# Nanobody mutations against a Roseobacteraceae 2Fe-2S protein

The target was a 2Fe-2S iron-sulfur cluster-binding protein from Roseobacteraceae, possibly a single domain of it.

Target sequence: MIKITLVDADKATHELEVAAGSTLMEAARNNMIRGIDADCGGAAACGTCAMSFSSDWQHILQGRSEEEDDMLEFSVAEPEKCRLTCQIILTEEMNGLHATVETEQG

Starting nanobody, numbered sequentially along the chain: QVQLVESGGGLVRTGGSLRLSCAASGSIDEPYNTKWYRQAPGLQREWIATITSGGLPIYASSVEGRFTGSRENEETVYLYLNNLEPEDTAVYYCEVVFLRSGVSYWGQGTQVTVSS

Predicted starting complex, target first:
């Protein structure tokens, strides 16, 4: 189990214990985090699962595909700070991860 | 109404290799991630790998560098077990987690036995 902190779309902070091997989107949905949606099924086909991360975490998160980059570019205001959480698998190195739900810019 | 079949287990010597497969069939109408676990006798089930619906493999540190996961297609995922040691002896299970509904299914497991 690892501990993560998520700030939801209403700016409420949630401290969660989650299993390694799950996606960050899965963890957020299972804990009812507002602003995370799985409408596209997590295939990087929509931006409804985006969260932002501080630069400290970028070297710990998995690399992103060109498809994820393209989706973020169209979905959020600051795509370089964000990831689609369906593309992030939680690992033991991510204990203490802090992420903020990004609202869609529309 | 989804069935999972693991296969590819067996008996190998130390240093050997096996390829496990996880095949999903039935009513598959949304993308899913595939997770691999193993359980040795008397131990708790251990997560070892996740292969995303897009084919991105992520590994637990215990197996990184030796095991490789890949997605063949929407129904089948492989886990290649290389440089096996007796400590890798376990029943290996796959779980699929459907991304939209959150529903998961488990296979029955496949035995891997590594002899010295």

All structures and binding effects described here were computed, not measured.

## 1. Asn33Ala/Val97Lys/Phe98Leu/Leu99Ile

Nanobody Asn33 (CDR1) grazed target Thr23, while CDR3 residues Val97 and Phe98 grazed target Glu26 and Arg29, respectively. Leu99 packed on target Gly42 and hydrogen-bonded to Arg29 through its backbone. The mutant was predicted to fall behind its parent, the starting design. It had no reliable pose, and the loss could not be assigned to any one mutation.

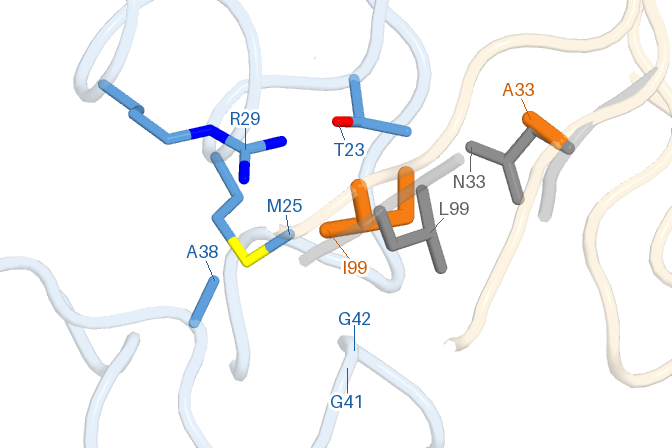
Leu99Ile and Asn33Ala overlaid on the parent's pose near target Thr23, Met25, Arg29 and Gly42, with old side chains gray, new ones orange and target residues blue. Here and below, any dashes link polar atoms that lie close in one sampled model; the discussion ignores those that don't recur across predictions.

## 2. Gly54Leu

Gly54 in CDR2 had no stable target contact. With leucine there, binding was predicted to be better, and the mutant became the parent. Leu54 brushed target Ala43, Ala44 and Gln87, and nanobody Leu99 gained packing on target Met25. The added nonpolar surface may have helped seat the loop.

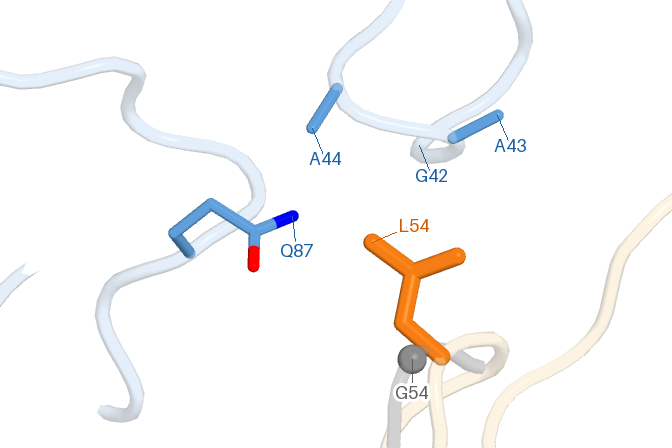
Gly54Leu beside target Ala43, Ala44 and Gln87.

## 3. Val97Arg

Val97 lay in light contact with Glu26 on a target helix. Arginine was a probable impairment, and a large one. No dependable pose emerged. Although its charge complemented the glutamate, the long side chain may not have fitted.

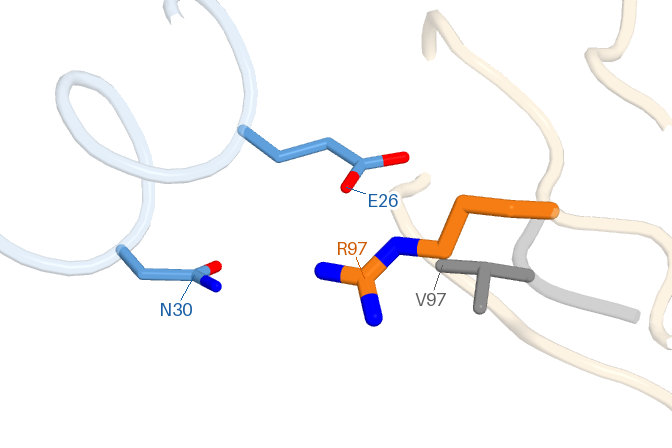
Val97Arg near target Glu26 and Asn30.

## 4. Val97Leu

The same valine, at the edge of target Glu26, was replaced with leucine. The predicted consequence was preserved binding, and valine was kept. Leu97 packed on Glu26, suggesting room for a modestly larger, uncharged side chain but no benefit from it.

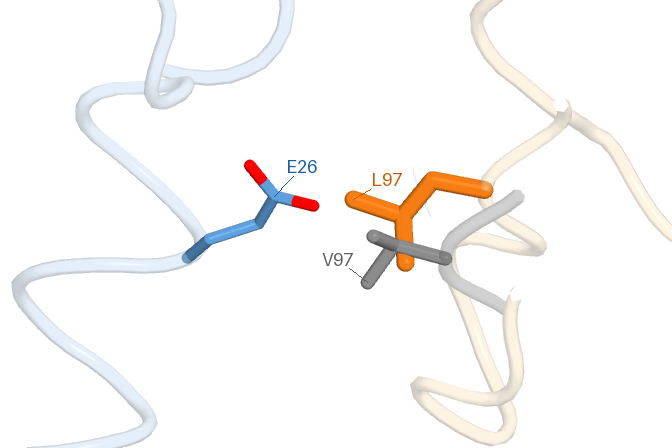
Val97Leu beside target Glu26.

## 5. Arg100Lys

Arg100 in CDR3 hydrogen-bonded to the backbone of target Asp39 and packed on Cys40 and Gly41. The mutant was expected to come out level with the parent, which was retained. Lys100 kept the packing without the hydrogen bond, so that bond appeared dispensable.

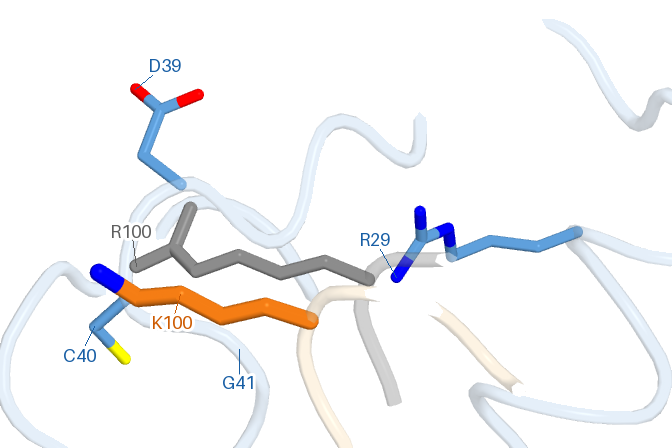
Arg100Lys with target Arg29, Asp39, Cys40 and Gly41.

## 6. Thr50Arg

Thr50 in CDR2 hydrogen-bonded to the backbone of target Gly21 and packed on Ile89. With arginine, binding was likely to be far poorer. The mutant could not be placed with confidence. A long, charged side chain probably overfilled the space between these target loops.

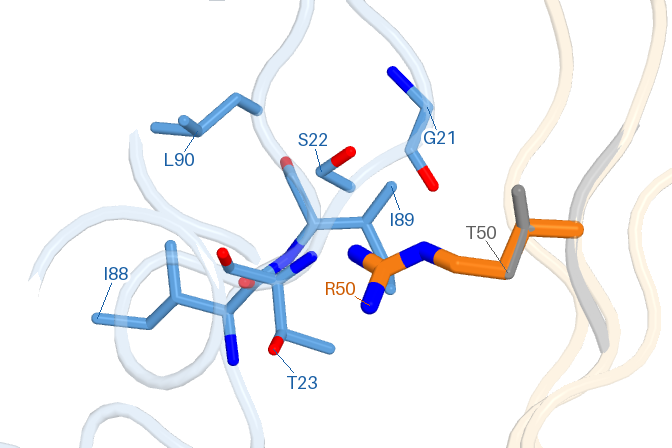
Thr50Arg overlaid on the parent's pose near target Gly21, Ser22 and Ile89.

## 7. Leu54Lys

Leu54 made glancing contact with target Ala43, Ala44 and Gln87. Lysine here was a probable impairment, and leucine stayed. The pose became uncertain. Since leucine had also outperformed glycine, the site seemed to favor nonpolar bulk.

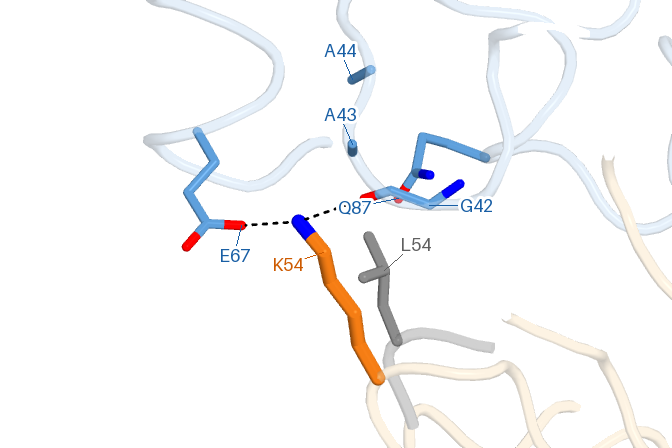
Leu54Lys near target Ala43, Ala44, Glu67 and Gln87.

## 8. Leu99Ile

Leu99 packed on target Met25, Gly41 and Gly42, and its backbone hydrogen-bonded to Arg29. The computed consequence of isoleucine was essentially unchanged binding, and it was not adopted. Ile99 still packed on Met25 and Gly42 but lost the other contacts, and nanobody Arg100 no longer packed on target Cys40. Hydrophobic cover of Met25 may have mattered more than exact shape.

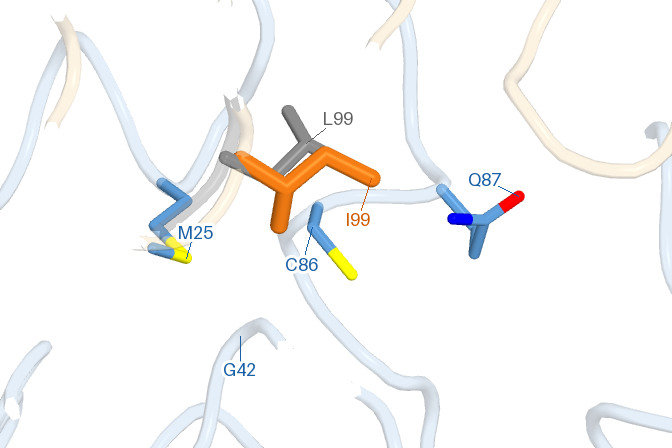
Leu99Ile with target Met25, Gly42, Cys86 and Gln87, the parent overlaid on the new pose.

## 9. Asn33Phe

Asn33 touched target Thr23 and Glu26 only lightly. The phenylalanine mutant was predicted to finish far behind the parent. It gave no credible pose, possibly because the ring was too large and nonpolar for these polar surroundings.

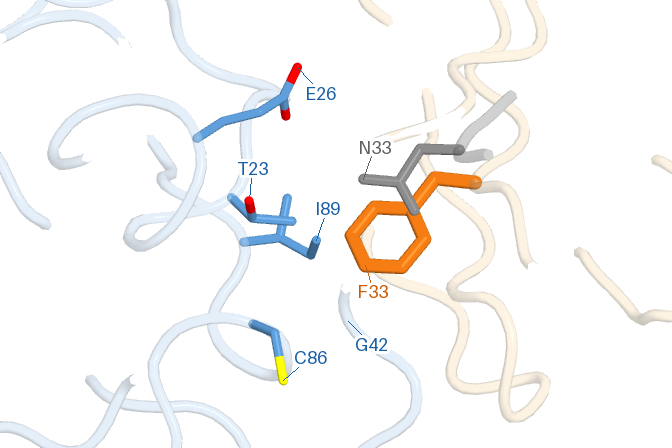
Asn33Phe near target Thr23, Glu26, Cys86 and Ile89.

## 10. Lys35Leu

Lys35 in CDR1 formed a salt bridge with target Glu26 and a hydrogen bond to Ser22. With leucine, binding was expected to be poorer. No pose was well defined. Leucine can form neither interaction, which probably explained the loss.

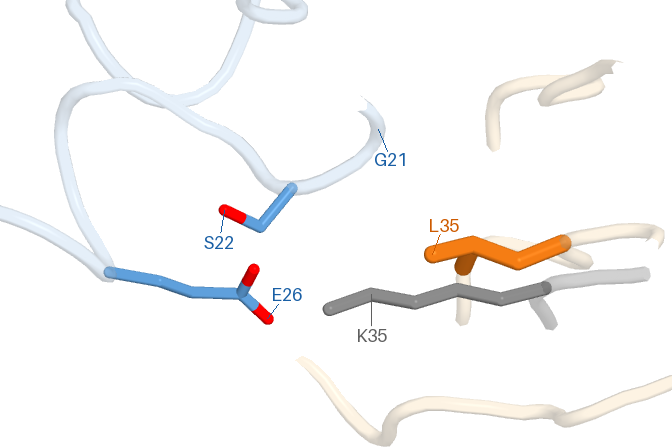
Lys35Leu near target Gly21, Ser22 and Glu26.

## 11. Asn33Gly

This mutation removed the Asn33 side chain that skimmed target Thr23 and Glu26. The probable effect was severe impairment, and the parent was kept. The pose was again unreliable. With both a larger and a smaller residue disfavored, asparagine may have supplied a polar fit or loop support that its sparse contacts did not reveal.

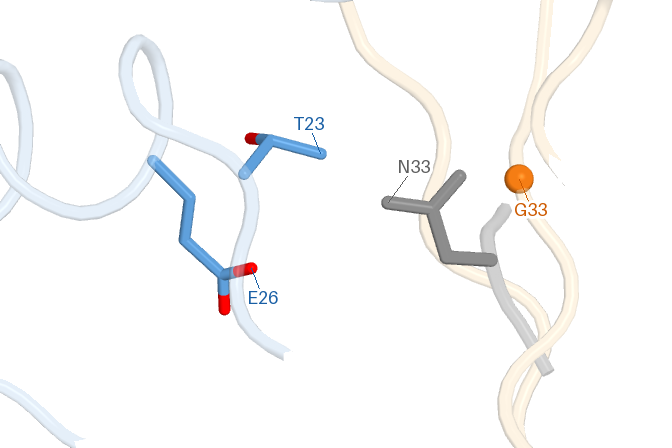
Asn33Gly beside target Thr23 and Glu26.

## 12. Thr50Ile/Leu54Thr/Ile58Glu/Leu99Gln

In the parent, Thr50 bonded to the backbone of target Gly21, Leu54 brushed target Ala43, Ala44 and Gln87, and Ile58 (CDR2) packed on target Gln62 and Ile89. Leu99 covered target Met25, Gly41 and Gly42. The predicted consequence was greatly weakened binding. No convincing pose was found. Losing the Thr50 hydroxyl or either leucine could have contributed, but the effects were not separable.

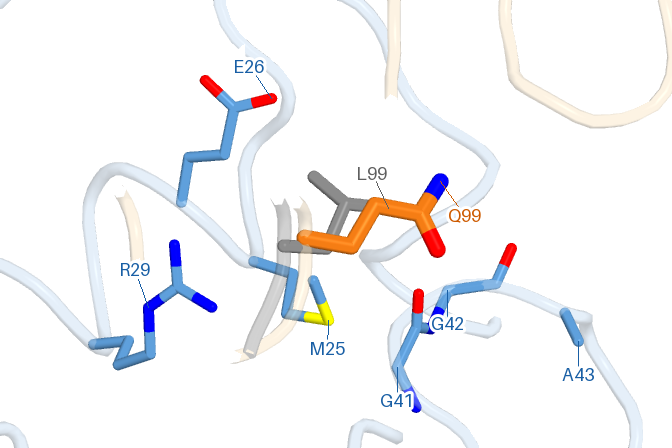
Leu99Gln overlaid on the parent's pose near target Met25, Arg29, Gly41 and Gly42.

## 13. Leu56Tyr/Ile58Glu/Phe98Leu/Ser101Thr

In CDR2, Leu56 grazed target Gln87, and Ile58 packed on target Gln62 and Ile89. Phe98 and Ser101 in CDR3 had no persistent contacts. The mutant was predicted to come out far ahead and became the parent.

Tyr56 hydrogen-bonded to target Ser65, including its backbone, and to Glu68, and packed on both and on Gln87. Glu58 packed on target Ile89 and Thr91, while Leu98 and Thr101 just reached target Arg29. Elsewhere, the Leu54 backbone bonded to target Gln87, and Leu99 packed on target Cys86. Tyrosine's ring and hydroxyl plausibly suited this polar patch, but this mutant alone could not apportion the gain.

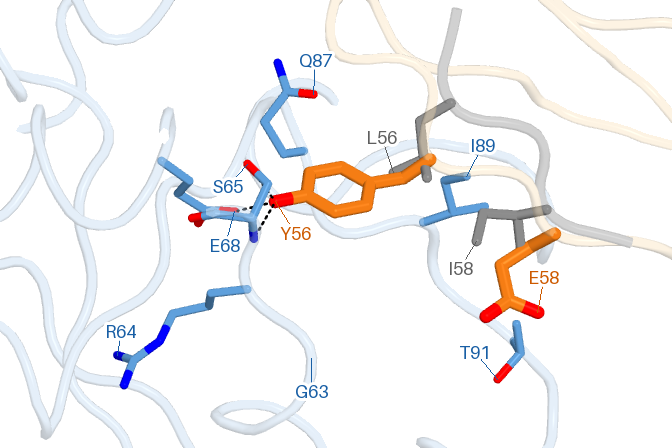
Leu56Tyr and Ile58Glu with target Ser65, Glu68, Gln87, Ile89 and Thr91.

## 14. Glu58Ile

Glu58, which packed on target Ile89 and Thr91, was reverted to isoleucine. Binding was likely to be much poorer, so glutamate was retained. Ile58 returned to target Gln62 and Ile89. Nanobody Asn33 lost a hydrogen bond to the backbone of target Cys86, and nanobody Thr52 and Ser53 lost their packing and hydrogen bond, respectively, with target Gln87. Glu58 thus mattered in this background, perhaps by setting the binder's orientation.

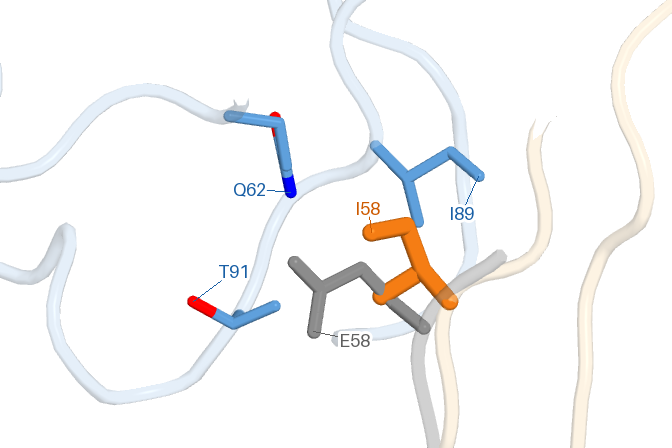
Glu58Ile with target Gln62, Ile89 and Thr91.

## 15. Pro57Glu

Pro57 in CDR2 made marginal contact with target Ile89. Glutamate was a probable improvement and was carried forward. Glu57 was equally peripheral, but nanobody Leu54 gained packing on target Met71. Local contacts did not explain the gain, although removing proline's backbone constraint may have let the loop settle.

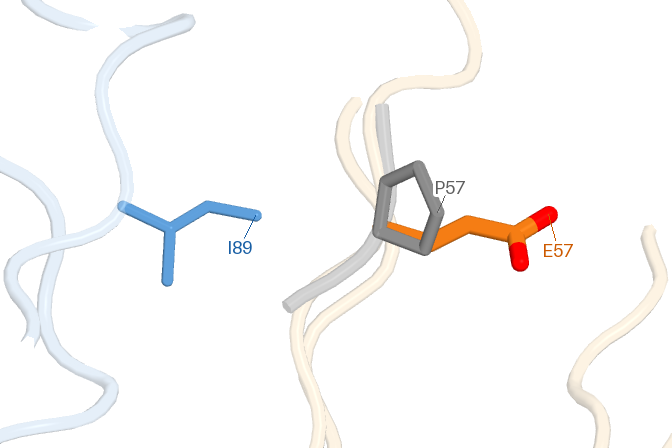
Pro57Glu beside target Ile89.

## 16. Thr50Ser

Thr50 still bonded to the backbone of target Gly21 and packed on Ile89. The modelled consequence of serine was preserved binding, and threonine was kept. Ser50 maintained both contacts, suggesting that a small hydroxyl side chain sufficed. Nanobody Pro31, Lys35 and Arg100 gained contacts with target Gly41, Ser22 and Asp39, respectively, while Leu99 lost packing on target Thr48.

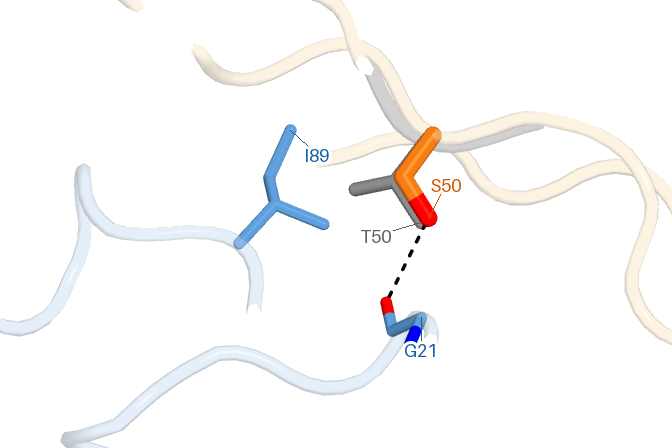
Thr50Ser with target Gly21 and Ile89.

## Final design

The best design was mutant 15, which carried Gly54Leu/Leu56Tyr/Pro57Glu/Ile58Glu/Phe98Leu/Ser101Thr. It was predicted to bind far better than the starting nanobody, with a confidently modelled interface.

Final sequence: QVQLVESGGGLVRTGGSLRLSCAASGSIDEPYNTKWYRQAPGLQREWIATITSLGYEEYASSVEGRFTGSRENEETVYLYLNNLEPEDTAVYYCEVVLLRTGVSYWGQGTQVTVSS

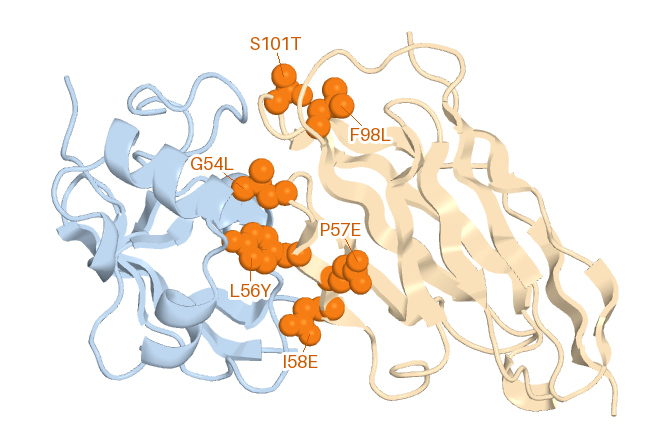
The final complex, with the target pale blue, the nanobody pale orange and side chains that differ from the start as orange spheres.

## What the predictions favor

CDR2 carried much of the modelled interface, around target Gln87 and Ile89. The predictions favored a small hydroxyl residue at binder position 50 for the target's Gly21 backbone, and leucine at 54 against target Glu67, Glu68, Met71 and Gln87. Binder Thr52 and Ser53 hydrogen-bonded to target Gln87, and Tyr56, never tested alone, bonded to target Ser65 and Glu68. Glutamate was preferred at 57 and, in the Tyr56 background, at 58.

In CDR1, the predictions favored Asn33, bonded to the backbone of target Cys86, and Lys35, paired with target Glu26. CDR3 accepted valine or leucine at 97, leucine or isoleucine at 99 against target Met25, and arginine or lysine at 100. Framework Trp47 packed on target Ala20 and Gly21 but was not varied.

The predictions argued against long, positively charged side chains at binder positions 50, 54 and 97, even near a target glutamate. They also disfavored phenylalanine or glycine at 33, leucine at 35, and restoring isoleucine at 58. Light contact was no guarantee that a position could be changed freely.